# Variants of a minibinder against a winged helix-turn-helix regulator

The target was a winged helix-turn-helix transcriptional regulator from Eubacteriales.

Target sequence: MKKQTGDENEDFSDVQKRADNERIMSEYERIMSELNPNEKLIVEYLIKNKKIVNQEASSLTGLSPAQVRRVFVSLQQKQIIEAVGKSRGRFYQLAQSEL

Starting binder sequence: SMLVEKMGKTLDKIIMVAANILRSKSKKEKEQLVELAKEQIEELAELIKKEKEDTPVVKGIKSRYEFFKEYVKELEEELKKQ

Predicted structure:
Amino acid sequence: MKKQTGDENEDFSDVQKRADNERIMSEYERIMSELNPNEKLIVEYLIKNKKIVNQEASSLTGLSPAQVRRVFVSLQQKQIIEAVGKSRGRFYQLAQSEL
Amino acid sequence: SMLVEKMGKTLDKIIMVAANILRSKSKKEKEQLVELAKEQIEELAELIKKEKEDTPVVKGIKSRYEFFKEYVKELEEELKKQ
């Protein structure tokens, strides 16, 4: 039984919400299709650990430090991560979304 | 296998939604994304039930599934406190 509480606006709002959700998921699928396996590993690590430095990413991926720097640049260009600090204090974190 | 490939793709979606929950500054957007993550977690749970072989790849997916299931639950609880 579909017990609806009887609001016409509730049905319209539900349709708009589903459309928004589908748009969001389509965008995320597009972004994921652009990430290689090493990029995905780094993103998952950041969800769990919040911060990553080159040595950790090198250990995580098996890549050389130079290769890791290129992966960080790629993720930065995709606006997925951001660098914090400089030189020996430098680490990466998930980039904050723009308003 | 086709089933394991689908499991991996569903897990990838969960990871991206989780990342974007963390990146968002909006409580409303976070709540929306938490619900999307829960839907994908349920889908992954169903795919896991269908997979009969417990290969290293499948074991890895199950472990990551358990982590994200709890992680998203904790995010939802934190949002309710705000």

All structures and outcomes here were predicted rather than measured, and real binding may differ.

## 1. L33F

L33F enlarged a leucine in binder helix 2 that rested against target Y28. The calculation strongly disfavored this mutant, and the starting design remained the current lead. F33 met target I24 instead, and binder M16 lost its contact with target I31, suggesting that the ring disturbed the packing around Y28.

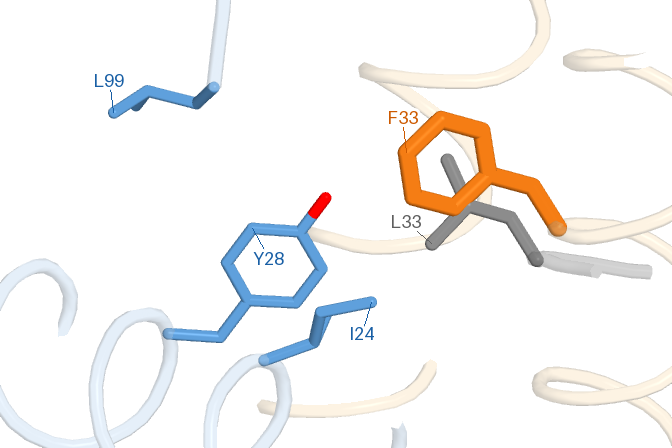
L33F beside target I24, Y28 and L99, with the old side chain in gray, the new one in orange and target residues in blue. Dashes in these pictures mark polar contacts in a single prediction; the text follows the consensus of the predictions, so the two can differ.

## 2. Y71L

In binder helix 3, Y71L replaced a tyrosine that lay against target I47. The modelled interface improved, and the change was carried forward. L71 only grazed I47, so the contacts did not explain the gain; leucine may simply have suited the binder's own helix better.

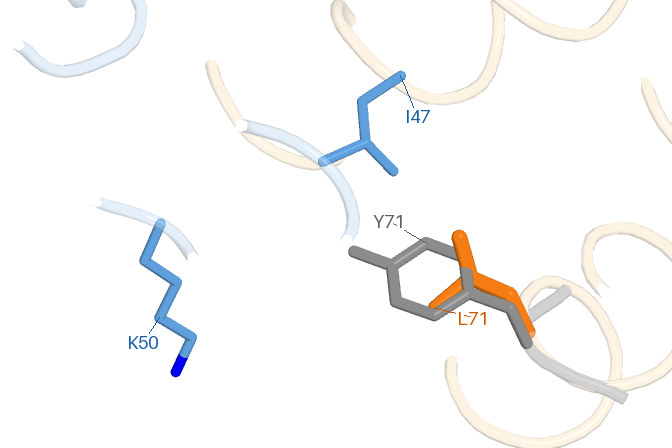
Y71L with target I47 and K50.

## 3. K13L

K13L removed a lysine in binder helix 1 that touched target M25 and E29, forming a salt bridge with the latter. It was predicted to strengthen binding, and the mutant became the current lead. L13 kept both neighbors and also reached target Y28. A better fit to this largely nonpolar patch probably outweighed the lost charge pair.

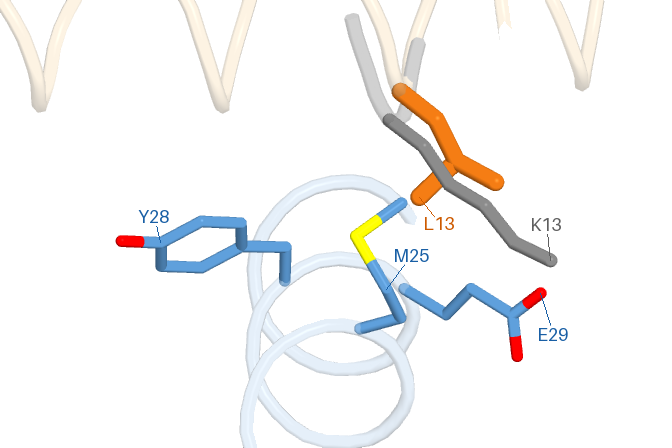
K13L with target M25, Y28 and E29.

## 4. E29F

E29F altered a glutamate in binder helix 2 that had no consistent contact with the target. The calculation favored the change, which was retained. F29 settled against target I24 and L99, while binder S24 and K25 gained hydrogen bonds to the L99 backbone. The benefit could have come from these contacts or from removing a negative charge near the target's acidic C-terminal end.

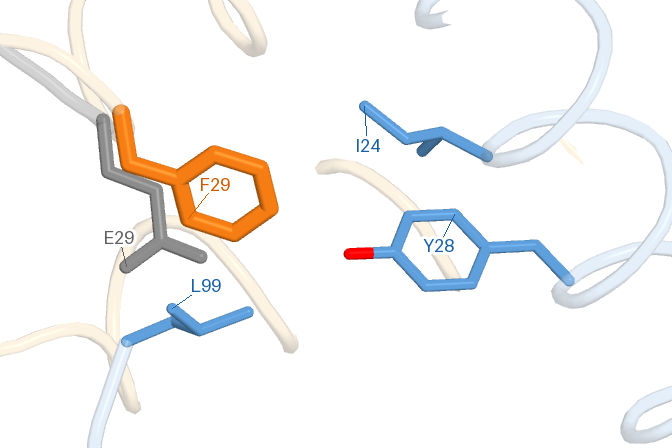
Binder change E29F with target I24, Y28 and L99.

## 5. L36D

L36D put a carboxylate into binder helix 2, where leucine had contacted target N21, I24 and M25. Predicted binding was essentially unchanged, and the current lead stood. D36 lost I24 but kept M25 and hydrogen-bonded to N21, against which binder Q32 now also rested. Polar interactions may have offset the reduced nonpolar packing.

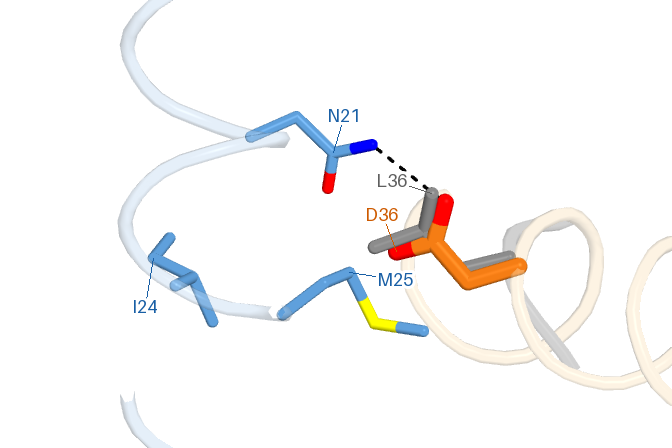
L36D with target N21, I24 and M25.

## 6. R23F

R23F replaced an arginine in binder helix 1 that hydrogen-bonded to the backbone of target Q79 and A95, leaned on L94 and shared a main-chain hydrogen bond with S97. The modelled interface deteriorated sharply, so arginine stayed. The mutant could not be placed reliably on the target. A phenyl ring cannot donate arginine's hydrogen bonds, which probably anchored this end of the helix.

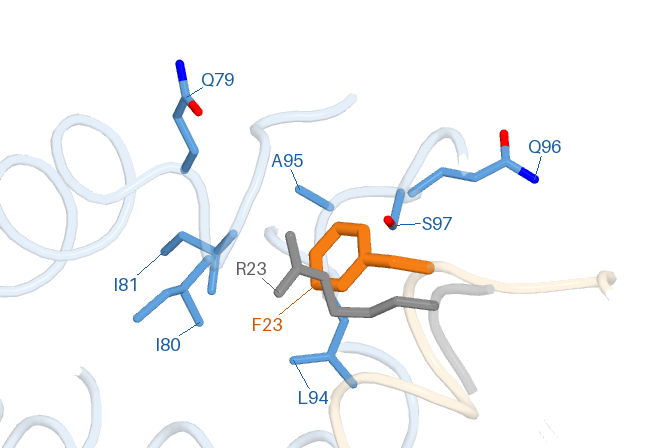
R23F overlaid on the earlier design's pose, with target Q79, I80, I81 and L94 through S97.

## 7. S26M

Binder loop residue S26, changed in S26M, only brushed target L99. This mutant was predicted to weaken binding greatly and was dropped. Its position on the target was uncertain. So slight a contact did not explain the loss, but serine often caps the start of a helix and may have done so for helix 2.

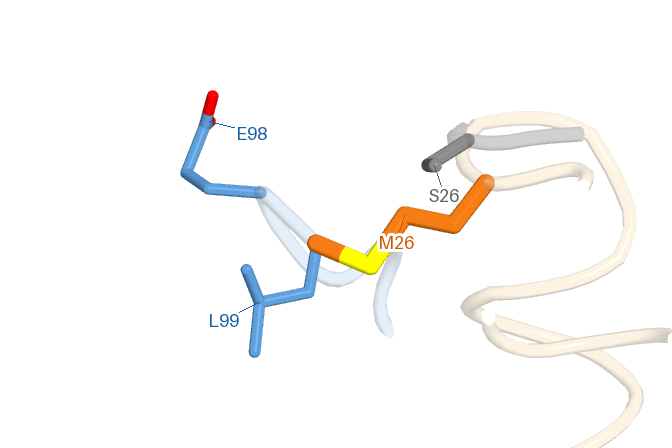
S26M superimposed on the earlier design's pose, with target E98 and L99.

## 8. F29K

F29K exchanged the binder phenylalanine lying against target I24 and L99 for lysine. The calculation showed no clear preference, and F29 was kept. K29 made only glancing contact with target I24 and Y28, and the hydrogen bonds from binder S24 and K25 to L99 disappeared. The earlier gain at this position may therefore have owed more to removing glutamate than to adding a ring.

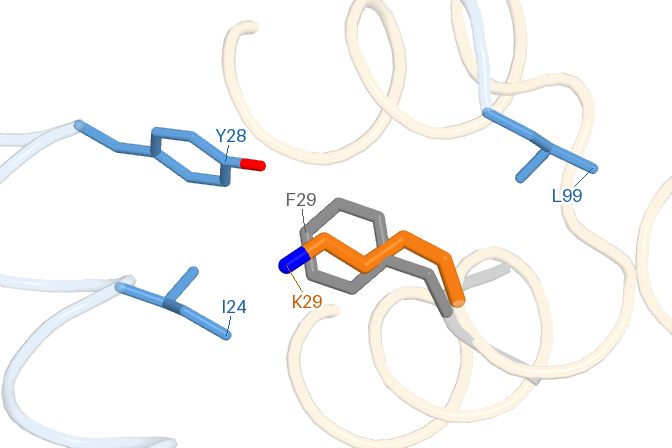
F29K with target I24, Y28 and L99.

## 9. I15F

I15F enlarged a residue in binder helix 1 that lightly touched target V43, E44 and I47. The modelled interface deteriorated, and the change was discarded. F15 pressed against those residues and target M32, while binder L33 and F67 reached target I24 and I47, respectively. However, binder D12 lost its packing and salt bridge with target K40, and binder L13 lost target Y28. The added bulk apparently displaced more valuable interactions than it created.

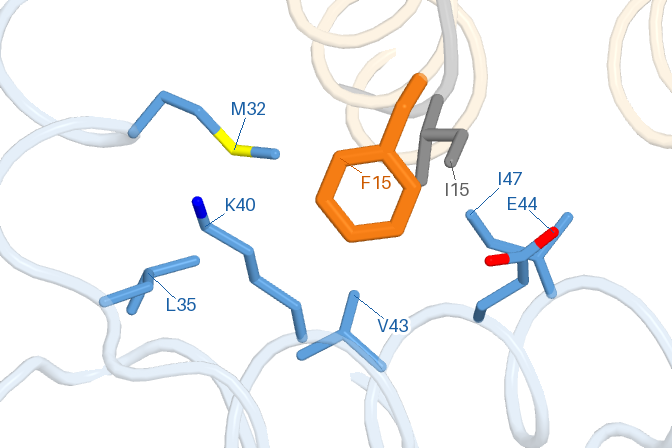
I15F with target M32, L35, K40, V43, E44 and I47.

## 10. L36F

L36F introduced a ring where the binder leucine met target N21, I24 and M25. It was strongly disfavored by the calculation, leaving the current lead in place. No dependable arrangement of the complex emerged. Since aspartate had been tolerated here, the ring's size and rigidity were the likely problem.

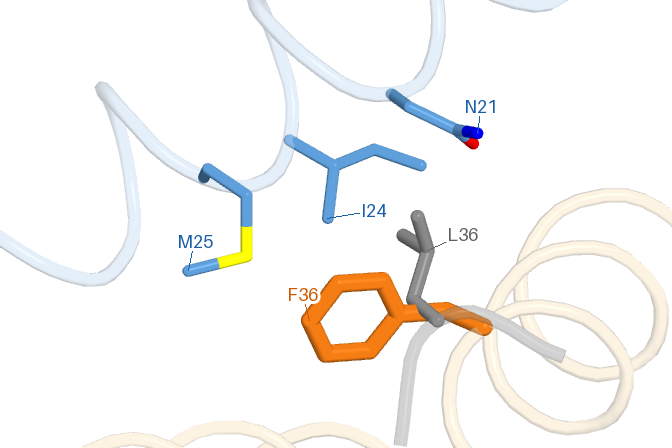
L36F with target N21, I24 and M25.

## 11. S24M

S24M replaced the binder loop serine that hydrogen-bonded to the backbone of target L99. Binding was predicted to weaken markedly, and serine was retained. The model found no convincing placement for the mutant. Methionine lacks the hydroxyl and is much longer, so it may have crowded the loop against the target's tail.

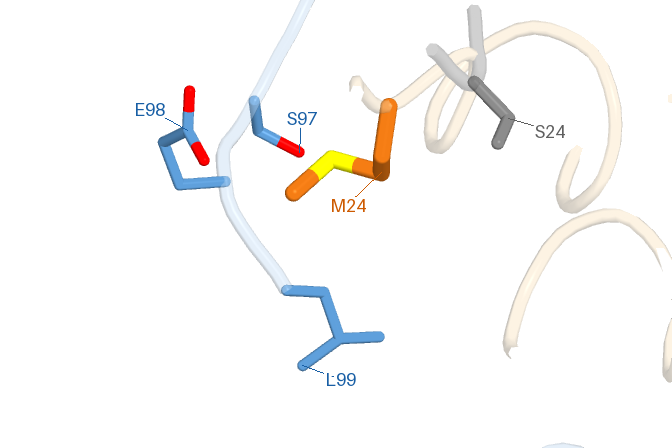
S24M with target S97, E98 and L99.

## 12. L36M

With L36M, methionine took the place of the binder leucine touching target N21, I24 and M25. The modelled interface was about as good as before, and the change was not adopted. M36 preserved the same contacts, presumably because its flexible chain fitted a space that phenylalanine could not.

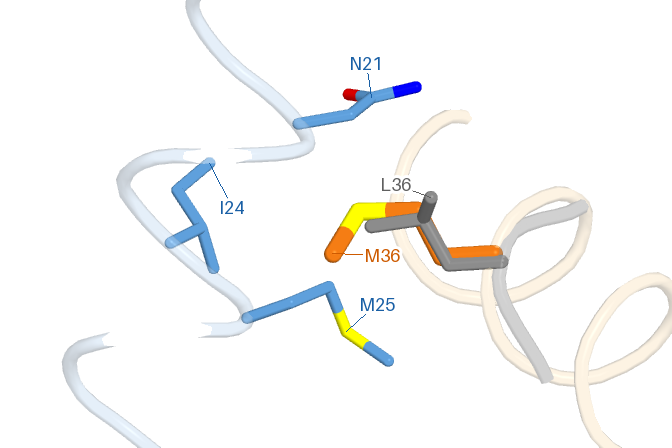
L36M with target N21, I24 and M25.

## 13. D12M

D12M removed an aspartate in binder helix 1 that contacted target M32 and K40 and formed a salt bridge with K40. The calculation heavily disfavored the mutant, so D12 remained. The binding geometry became uncertain, suggesting that the charge pair helped position helix 1 in a way that a nonpolar side chain could not.

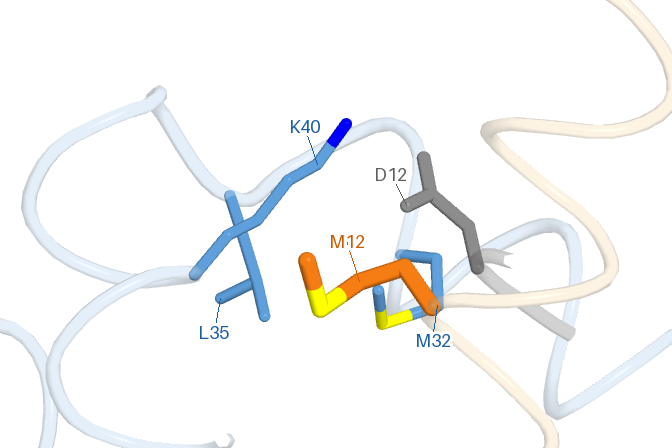
D12M overlaid on the earlier design's pose, with target M32, L35 and K40.

## 14. L13K

L13K restored the original lysine where binder L13 lay across target M25, Y28 and E29. It was predicted to weaken binding severely, and leucine was kept. The mutant had no well-defined position on the target. This agreed with a preference for a nonpolar residue here, although the contacts did not explain why lysine cost more now than its removal had gained.

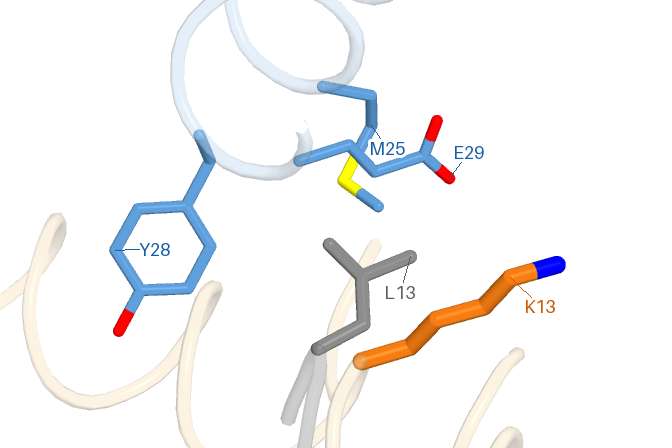
L13K with target M25, Y28 and E29.

## 15. N20R

In binder helix 1, N20R replaced an asparagine that sat against target Y28. The modelled interface deteriorated greatly, and the current lead was unchanged. No trustworthy complex was obtained. Arginine was probably too long, or its charge too costly to bury, at this central position.

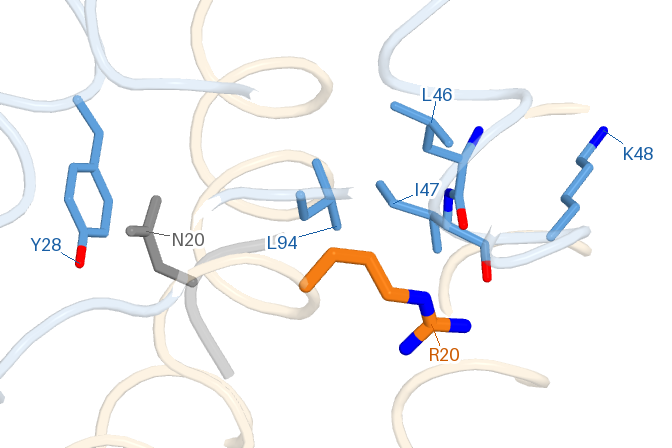
N20R superimposed on the earlier design's pose, with target Y28, L46, I47, K48 and L94.

## 16. S24N

S24N substituted another polar residue for the binder serine bonded to the backbone of target L99. The change was strongly disfavored by the calculation and was set aside. As with S24M, the binder could not be positioned with certainty. Because F29K had lost the same hydrogen bond without penalty, serine's small size or its effect on loop shape probably mattered more than that bond.

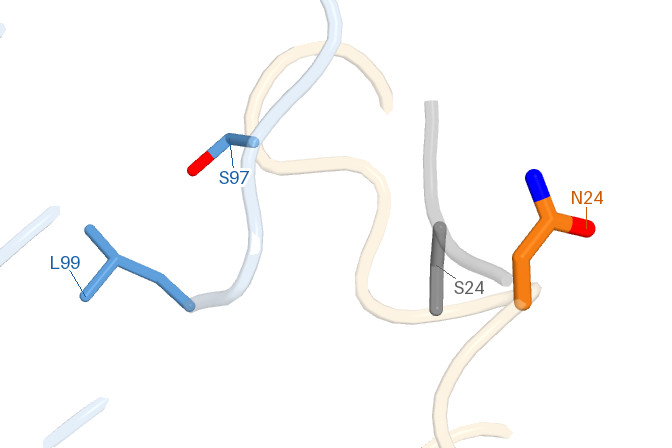
S24N with target S97 and L99.

## 17. A19I

A19I enlarged an alanine in binder helix 1 that contacted target I47. The mutant was predicted to weaken binding and was not carried forward. I19 reached target V43 as well as I47, and binder L33 gained target I24. Meanwhile, binder D12, L13 and R23 lost their packing against target K40, Y28 and L94, respectively. As with I15F, extra bulk near I47 seemed to shift the helix away from its other partners.

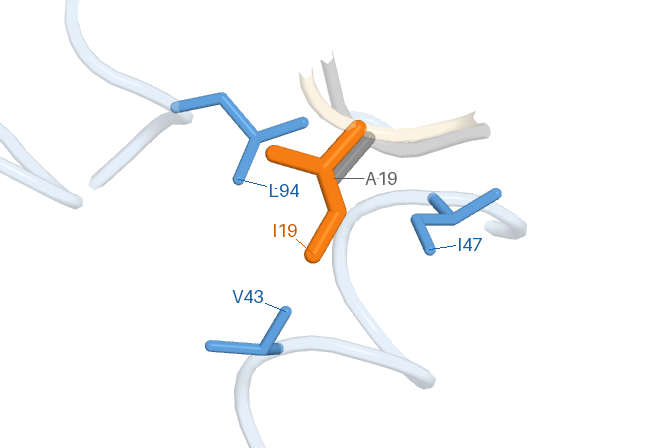
A19I with target V43, I47 and L94.

## The final design and the target's preferences

The best design overall was K13L+E29F+Y71L, which the calculation favored over the start by a wide margin.

Final binder sequence: SMLVEKMGKTLDLIIMVAANILRSKSKKFKEQLVELAKEQIEELAELIKKEKEDTPVVKGIKSRYEFFKELVKELEEELKKQ

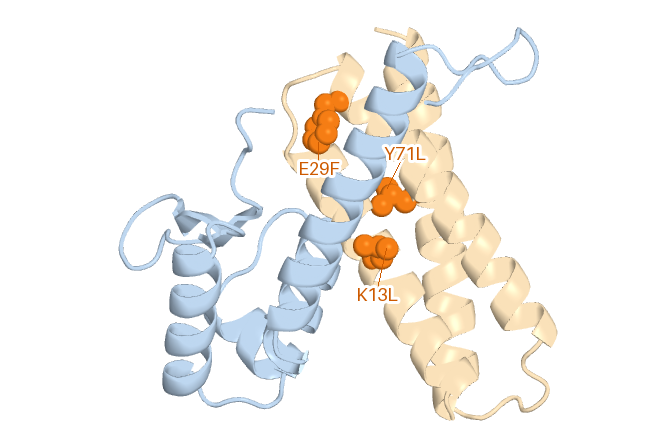
The whole final complex, with the target in pale blue, the binder in pale orange and the side chains of K13L+E29F+Y71L as orange spheres.

The predictions favored a binder that covered the target's nonpolar surface with side chains of modest size. In helix 1, binder L13, M16, V17 and N20 gathered around target Y28, while binder A19 and L22 met target I47. Helix 2 added L33 against target Y28, and helix 3 added F68 against target E44 and I47. Leucine was preferred to lysine at binder position 13 and, for less evident reasons, to tyrosine at 71.

Polar anchors flanked this surface. The calculation favored an acidic residue at binder position 12, paired with target K40, and arginine at 23, bonded to the target's backbone. It also favored serine at binder loop positions 24 and 26. Binder positions 29 and 36 were more permissive: the first accepted phenylalanine or lysine, and the second leucine, methionine or aspartate.

The predictions argued against glutamate at binder position 29, nonpolar replacements for the anchors, phenylalanine at 15, 33 or 36, and the larger residues tried at 19, 20, 24 and 26. Extra local contact did not improve the modelled interface when it came at the expense of contacts elsewhere along helix 1.